Mutating a minibinder against a penicillinase repressor

The target is a penicillinase repressor from Planctomycetia, possibly just one domain of it: MSQQPELQITDAEWEVMLSVWEAKDQTAGEIIARVEPIRERSHRTVRTLLARLVEKGAVAVRVDGSRHLYSAAISRDECVRLAARSFTEQFFAGNLQSLLMHFVENETLSEKEVKELRQRLDERLTKKSQPKADQRTSRSSSTRRKKS

The starting design is a helical minibinder of 93 residues: PPSRYALYLEAVDRYFDEDLVALYESSGDDNDEELDRLWDNAMDAYLDLFLFLRAHAGEYDGTEELDREYEAKARSYVQAVRAFLEYVRRRQQ

Predicted complex (target, then binder):
Amino acid sequence: MSQQPELQITDAEWEVMLSVWEAKDQTAGEIIARVEPIRERSHRTVRTLLARLVEKGAVAVRVDGSRHLYSAAISRDECVRLAARSFTEQFFAGNLQSLLMHFVENETLSEKEVKELRQRLDERLTKKSQPKADQRTSRSSSTRRKKS
Amino acid sequence: PPSRYALYLEAVDRYFDEDLVALYESSGDDNDEELDRLWDNAMDAYLDLFLFLRAHAGEYDGTEELDREYEAKARSYVQAVRAFLEYVRRRQQ
């Protein structure tokens, strides 16, 4: 199985991945049981989505007797990172600033979330400050040139 | 030009996506455990073949050993698909 840096996860596949991340070595039945109460997706659709996730490298499968056991092959954080990059490339010409401005301008974020975002951006800007380097680390050796 | 294994990959993926998935998903809402078992067998053989072909898609001529492995995986896939399709046909009777 090879890793795919351009992995794209559809909305339906995300619903399945949320269940896959809940435990290692799940059967399709266990995954279906987690998905069906929350979403209106038939067990057959969930089975085909699992196959696609294996194809994409997001899910690994192994055989245990007559059962097939599924585990996440990519972390939630990495999957989110890839999806965000793909989304930005598809709809915002790869411009992350444009994506962020879209969320701000279209009230996608709550007032609490906007306040938190502003605070985090301010913190990042403060961290860009670079402390001044020490100019004189060899003072003891330089004192040998003292002359009166 | 695409390699032999890349062409095989495209053909196998197209048939699975365009024909088999649609047939399985449209086979009704009953709890037919045998249909699901036969589907799982076909899906597992498909994934085994798919992952093999993708891993070797960059190899233009392959090797005798790789061709032998391809043929074994393809045979398993065809057998599983045939069993699935035969069962679906009998259900329609």

The target site centres on a helical stretch bearing His43, Arg44, Arg47, Thr48, Ala51, Arg52, Val54 and Glu55, with His68 and Tyr70 on a strand nearby. The binder meets it mainly with its first two helices and the loop between them. All structures and changes in binding described here are computed, and none is measured. Mutations are always in the binder.

1. Leu35Ile alters a helix 2 residue that only grazes the target's Arg44. The variant ranks worse than the starting design. Isoleucine touches Arg44 just as lightly, so the contacts offer no explanation, though its branching near the backbone may suit the helix less well.

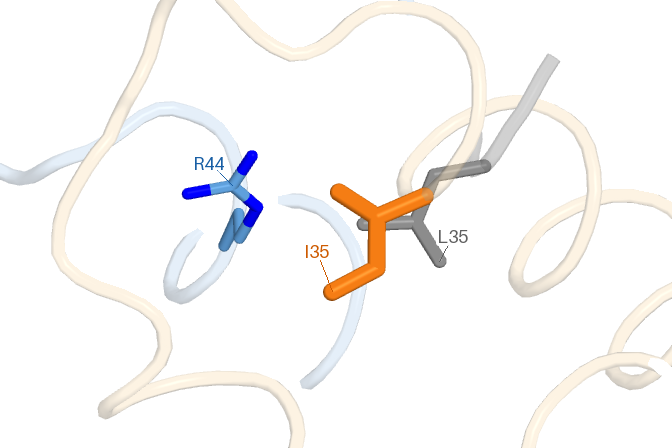
Leu35Ile beside the target's Arg44, with the old side chain gray, the new one orange and the target's residues blue. These views use one predicted model apiece and draw its polar contacts as dashes; the text follows the consensus of the predictions, so the two can differ.

2. Tyr46Glu replaces a helix 2 tyrosine that lies against the target's Glu55 and hydrogen-bonds to it. This is expected to be a far weaker binder. No reliable pose emerges, probably because a ring with a hydrogen-bond donor has given way to a negative charge facing another.

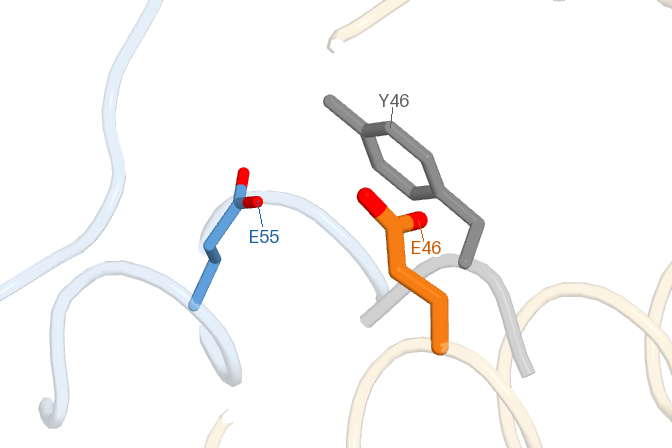
Tyr46Glu with the target's Glu55.

3. Met43His changes a helix 2 residue resting on the target's Arg47 and Ala51. The ranking is about the same, and the mutation is not kept. Histidine packs against the target's Ala51 and Val54 and hydrogen-bonds to Glu55, which may offset the lost contact with Arg47.

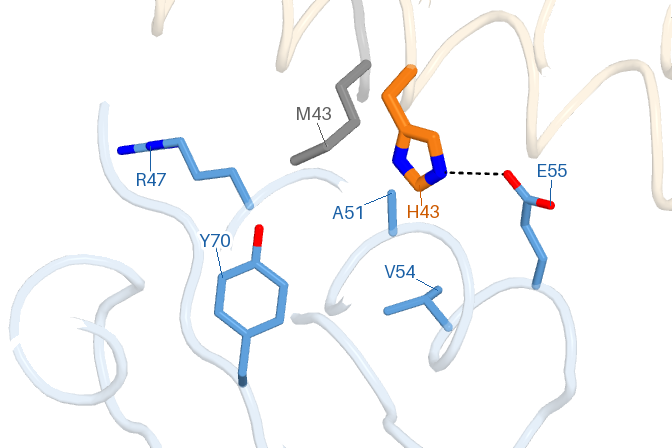
Met43His with the target's Arg47, Ala51, Val54, Glu55 and Tyr70.

4. Glu25Leu + Tyr46Ile removes two hydrogen-bonding side chains: Glu25 in helix 1 bonds to the target's Thr48, and Tyr46 to its Glu55. The pair ranks worse. Leu25 settles against the target's Arg44 and Thr45, while Ile46 makes no lasting contact. Either lost bond could be responsible.

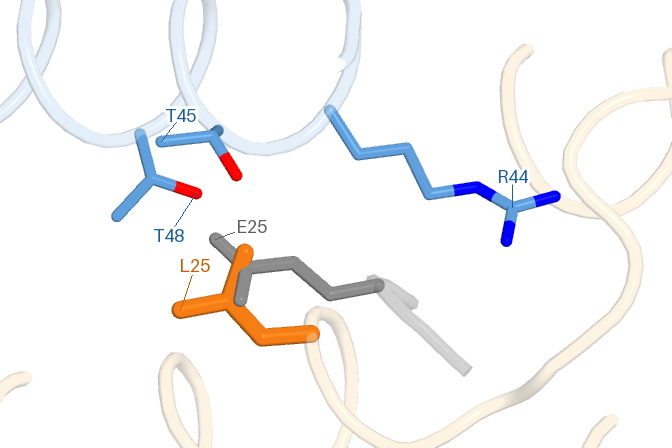
Glu25Leu with the target's Arg44, Thr45 and Thr48.

5. Leu51Ala shortens a helix 2 side chain that brushes the target's Val54. Predicted binding hardly moves, and leucine stays. Alanine has no steady contact with the target, so this light touch seems to contribute little.

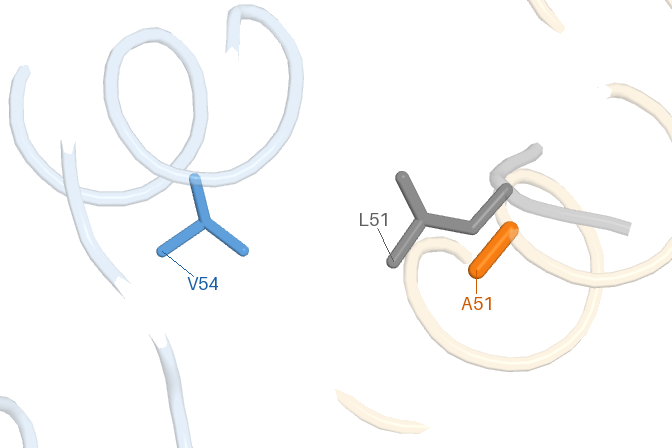
Leu51Ala with the target's Val54.

6. Tyr24Arg + Asp40Asn changes a helix 1 ring lying on the target's Arg44 and a helix 2 acid forming a salt bridge with its Arg47. A much weaker binder is expected, and the complex cannot be placed with confidence. Adding positive charge and removing negative charge beside the target's arginines is a plausible cause, but the two effects cannot be separated.

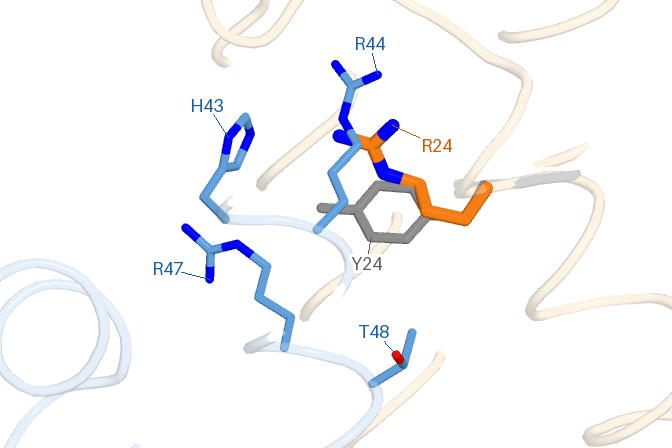
Tyr24Arg, laid onto the earlier design's pose, with the target's His43, Arg44, Arg47 and Thr48.

7. Ser27Ala removes a hydroxyl from helix 1, at a position barely reaching the target's Arg44. It ranks about level with the starting design and is dropped. Ala27 makes a backbone hydrogen bond to Arg44, and the binder's Asp36 gains a salt bridge with the target's Arg47, yet these bring no clear gain.

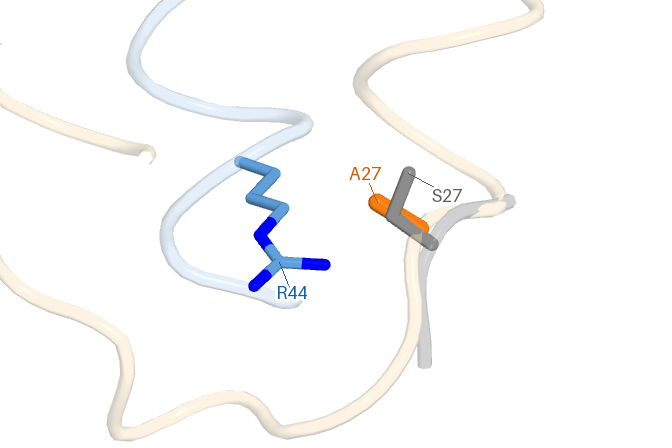
Ser27Ala with the target's Arg44.

8. Asp36Gln neutralizes a helix 2 residue that hydrogen-bonds to the target's His43 and pairs with its Arg44. The ranking is essentially unchanged, so the starting design stands. Glutamine simply packs against His43, suggesting that this salt bridge is dispensable.

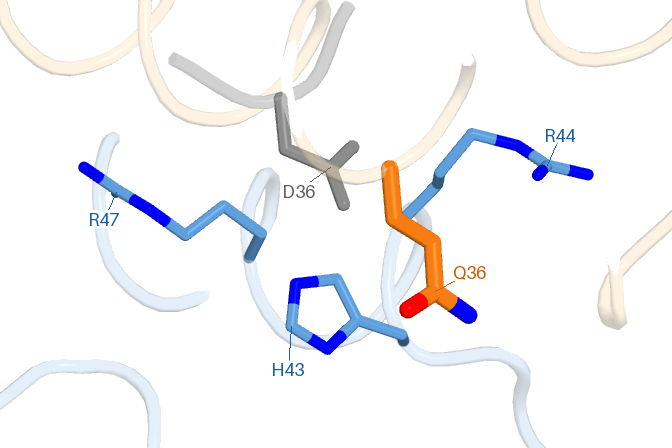
Asp36Gln with the target's His43, Arg44 and Arg47.

9. Asp36Trp puts a large aromatic ring in place of the same partner of the target's His43 and Arg44. The variant is expected to be a stronger binder and becomes the best design so far. Tryptophan lies against His43, while the binder's Phe16 gains contact with the target's Glu55 and its Glu25 makes a backbone hydrogen bond to Arg44. The broad ring probably covers the histidine better than aspartate or glutamine can.

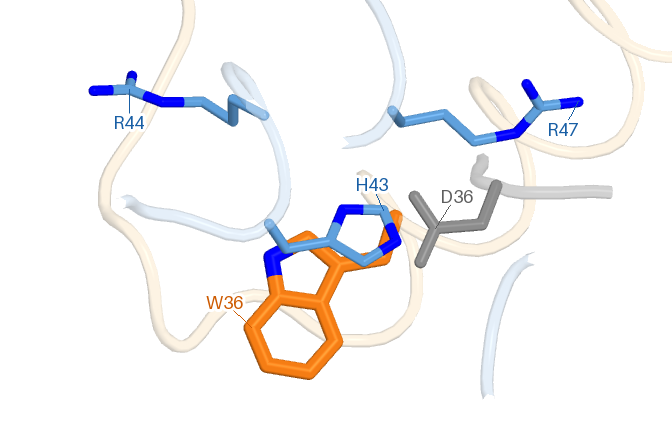
Asp36Trp with the target's His43, Arg44 and Arg47.

10. Tyr46Leu + Phe50Leu replaces two helix 2 rings that rest on the target's Glu55, the tyrosine also donating a hydrogen bond. Against the Trp36 design, it ranks far worse. No dependable pose is found. Leucines offer neither flat faces nor a hydroxyl, which may explain the loss, though each mutation's share is unknown.

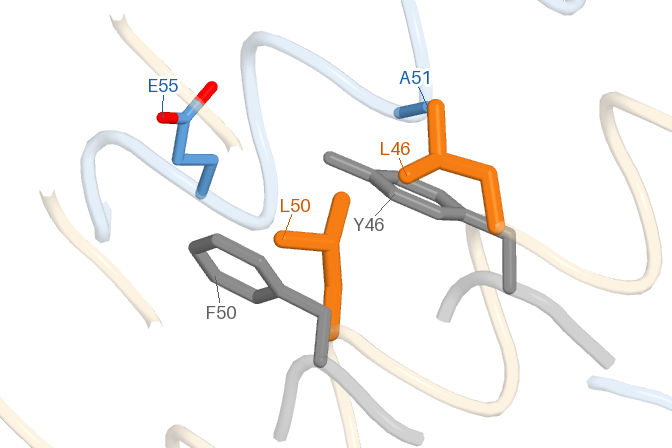
Tyr46Leu + Phe50Leu with the target's Ala51 and Glu55.

11. Met43His is now made in the Trp36 design, where the methionine packs against the target's Arg47. This time a far weaker binder is expected, with no trustworthy pose. Only position 36 differs from trial 3, so tryptophan may hold the interface in an arrangement that accommodates flexible methionine but not a rigid, polar ring.

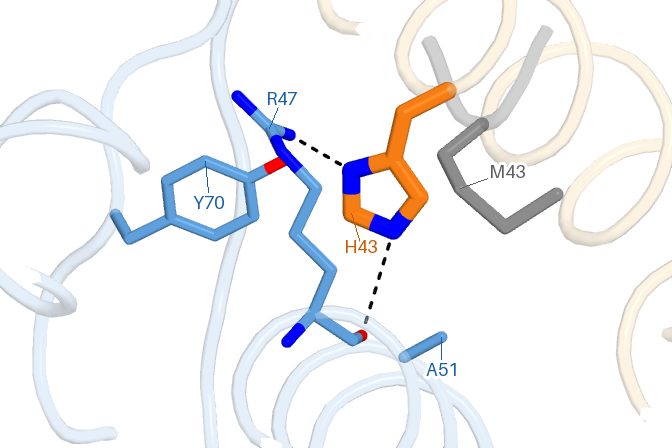
Met43His with the target's Arg47, Ala51 and Tyr70.

12. Phe16Leu changes a helix 1 ring that touches the target's Glu55. There is little difference in rank, and phenylalanine is retained. Leucine leans on the target's Arg52 instead, so either hydrophobic side chain appears adequate here.

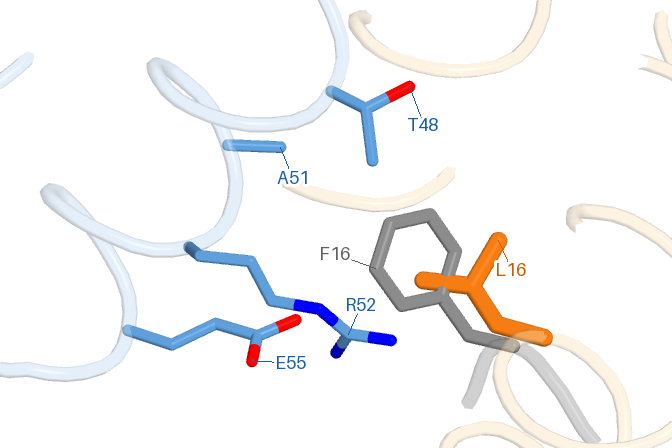
Phe16Leu with the target's Thr48, Ala51, Arg52 and Glu55.

13. Trp36Asn + Asp44Leu alters two helix 2 positions: Trp36 covers the target's His43, and Asp44 forms a salt bridge with its Arg47 while touching His68. The result ranks far worse. The pose shifts, with Asn36 against the target's Arg47 and Leu44 against its Val61 and His68. The new hydrophobic contact apparently cannot make up for losing the ring, the salt bridge or both.

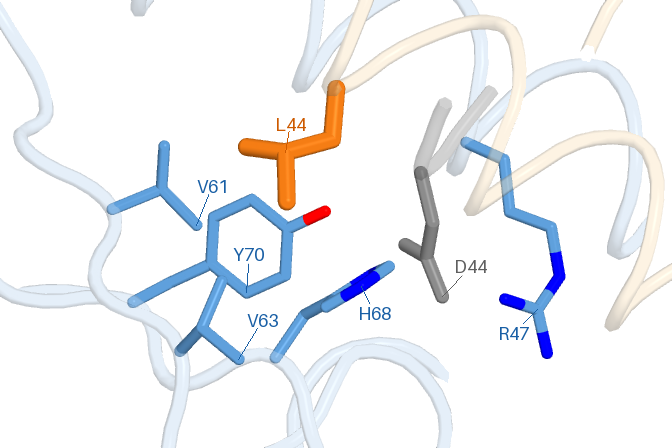
Asp44Leu with the target's Arg47, Val61, Val63, His68 and Tyr70.

14. Asp13Met replaces a helix 1 acid lying close to the target's Glu55, also an acid. A stronger binder is expected, and this becomes the best design so far, carrying Met13 and Trp36. Methionine makes no steady contact with the target, so the gain likely comes from relieving repulsion.

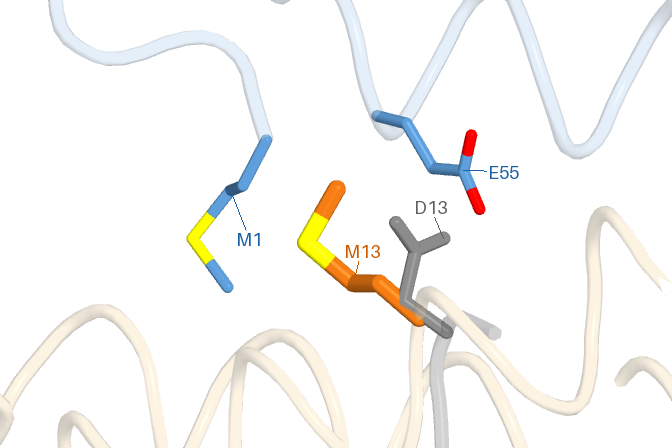
Asp13Met with the target's Met1 and Glu55.

15. Met43His is tried with Met13 and Trp36 present, the methionine at 43 still resting on the target's Arg47. It ranks far worse than the best design so far. Histidine hydrogen-bonds to the side chain and backbone of Arg47 and packs against it and Ala51. However, the binder's Asp17 loses its salt bridge to the target's Arg52, its Trp39 leaves Arg47, and its Asp44 loses a hydrogen bond to Tyr70. With Trp36 in place, the local bonds seem to come at the expense of the wider fit.

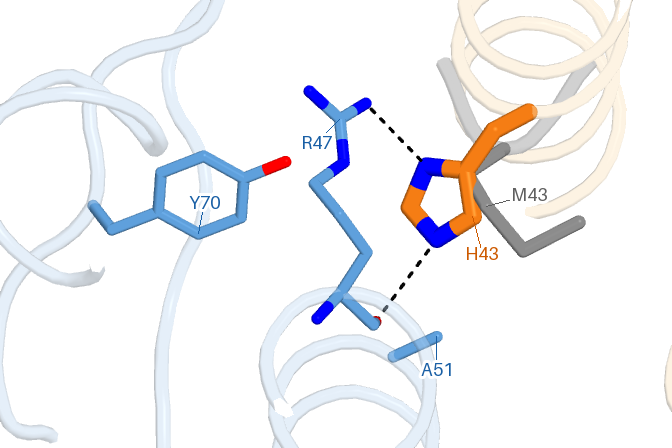
Met43His with the target's Arg47, Ala51 and Tyr70.

16. Asp17His + Asp30Arg changes two acids. Asp17 in helix 1 pairs with the target's Arg52 but also lies near its Glu55, and Asp30 in the loop pairs with its Arg44. The variant is expected to be a much weaker binder. His17 hydrogen-bonds to Glu55, Arg30 finds no stable partner, and both salt bridges disappear. That loss, along with a positive charge near Arg44, is the likely cost, although neither mutation is tested alone.

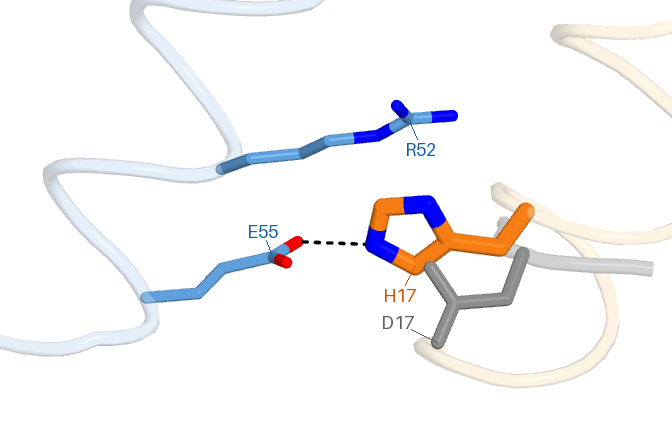
Asp17His with the target's Arg52 and Glu55.

17. Gly28Phe adds a ring to a loop residue whose backbone hydrogen-bonds to the target's Arg44. The ranking stays much the same, so glycine remains. Phenylalanine packs against Arg44, but the binder's Asp30 loses its salt bridge there and its Asp44 loses the bond to the target's Tyr70. Gains and losses may roughly cancel.

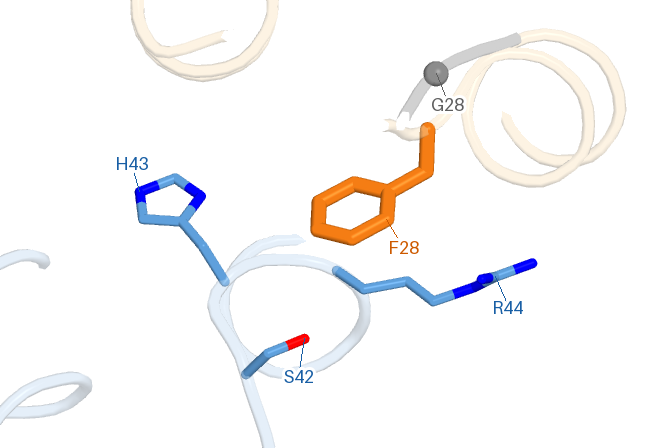
Gly28Phe with the target's Ser42, His43 and Arg44.

18. Trp39Gly + Asp40Asn changes neighbours in helix 2 that both meet the target's Arg47, tryptophan by packing and aspartate by a salt bridge. The pair ranks better and is kept. Gly39 has no lasting target contact, and Asn40 hydrogen-bonds to Arg47. The binder's Tyr24 now packs against Arg47, its Glu25 bonds to the target's Thr48, and its Asp30 touches His43. Removing the bulky ring may let these residues settle closer, but neither mutation can be credited alone.

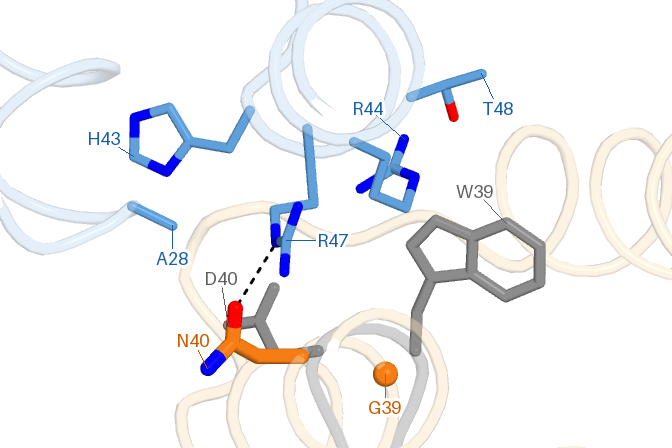
Trp39Gly + Asp40Asn with the target's Ala28, His43, Arg44, Arg47 and Thr48.

The best design overall carries Asp13Met + Asp36Trp + Trp39Gly + Asp40Asn. It ranks far better than the start, and its modelled interface is confident.

Its sequence is: PPSRYALYLEAVMRYFDEDLVALYESSGDDNDEELWRLGNNAMDAYLDLFLFLRAHAGEYDGTEELDREYEAKARSYVQAVRAFLEYVRRRQQ

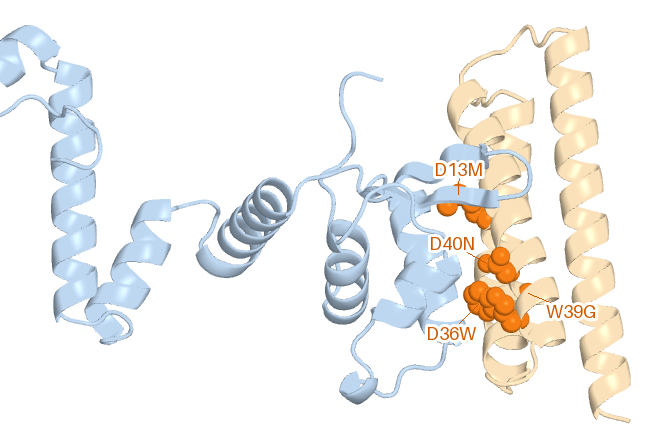
The whole final complex, with the target pale blue, the binder pale orange and the side chains that differ from the start as orange spheres.

For this target, the predictions favor a large aromatic at binder position 36, where tryptophan packs against the target's Ile32, His43 and Arg47 in the final design. Around the target's Arg47 they favor flexible Met43, the ring of Tyr24, and Asn40 together with Gly39. The best design also keeps the acids Asp17, Asp30 and Asp44 opposite the target's Arg52, Arg44 and Arg47, and Glu25 bonded to its Thr48, though these four are only ever replaced in paired mutations.

Near the target's Glu55, the predictions favor Tyr46 as a ring and hydrogen-bond donor, with Phe50 beside it and an uncharged residue at binder position 13. The binder's Leu47, never varied, supplies hydrophobic contact with the target's Ala51, Val54 and Tyr70, while binder positions 16, 27, 28 and 51 tolerate the changes tried. The predictions argue against acids at binder positions 13 and 46, isoleucine at 35, histidine at 43 once Trp36 is present and, less certainly, new arginines facing the target's own.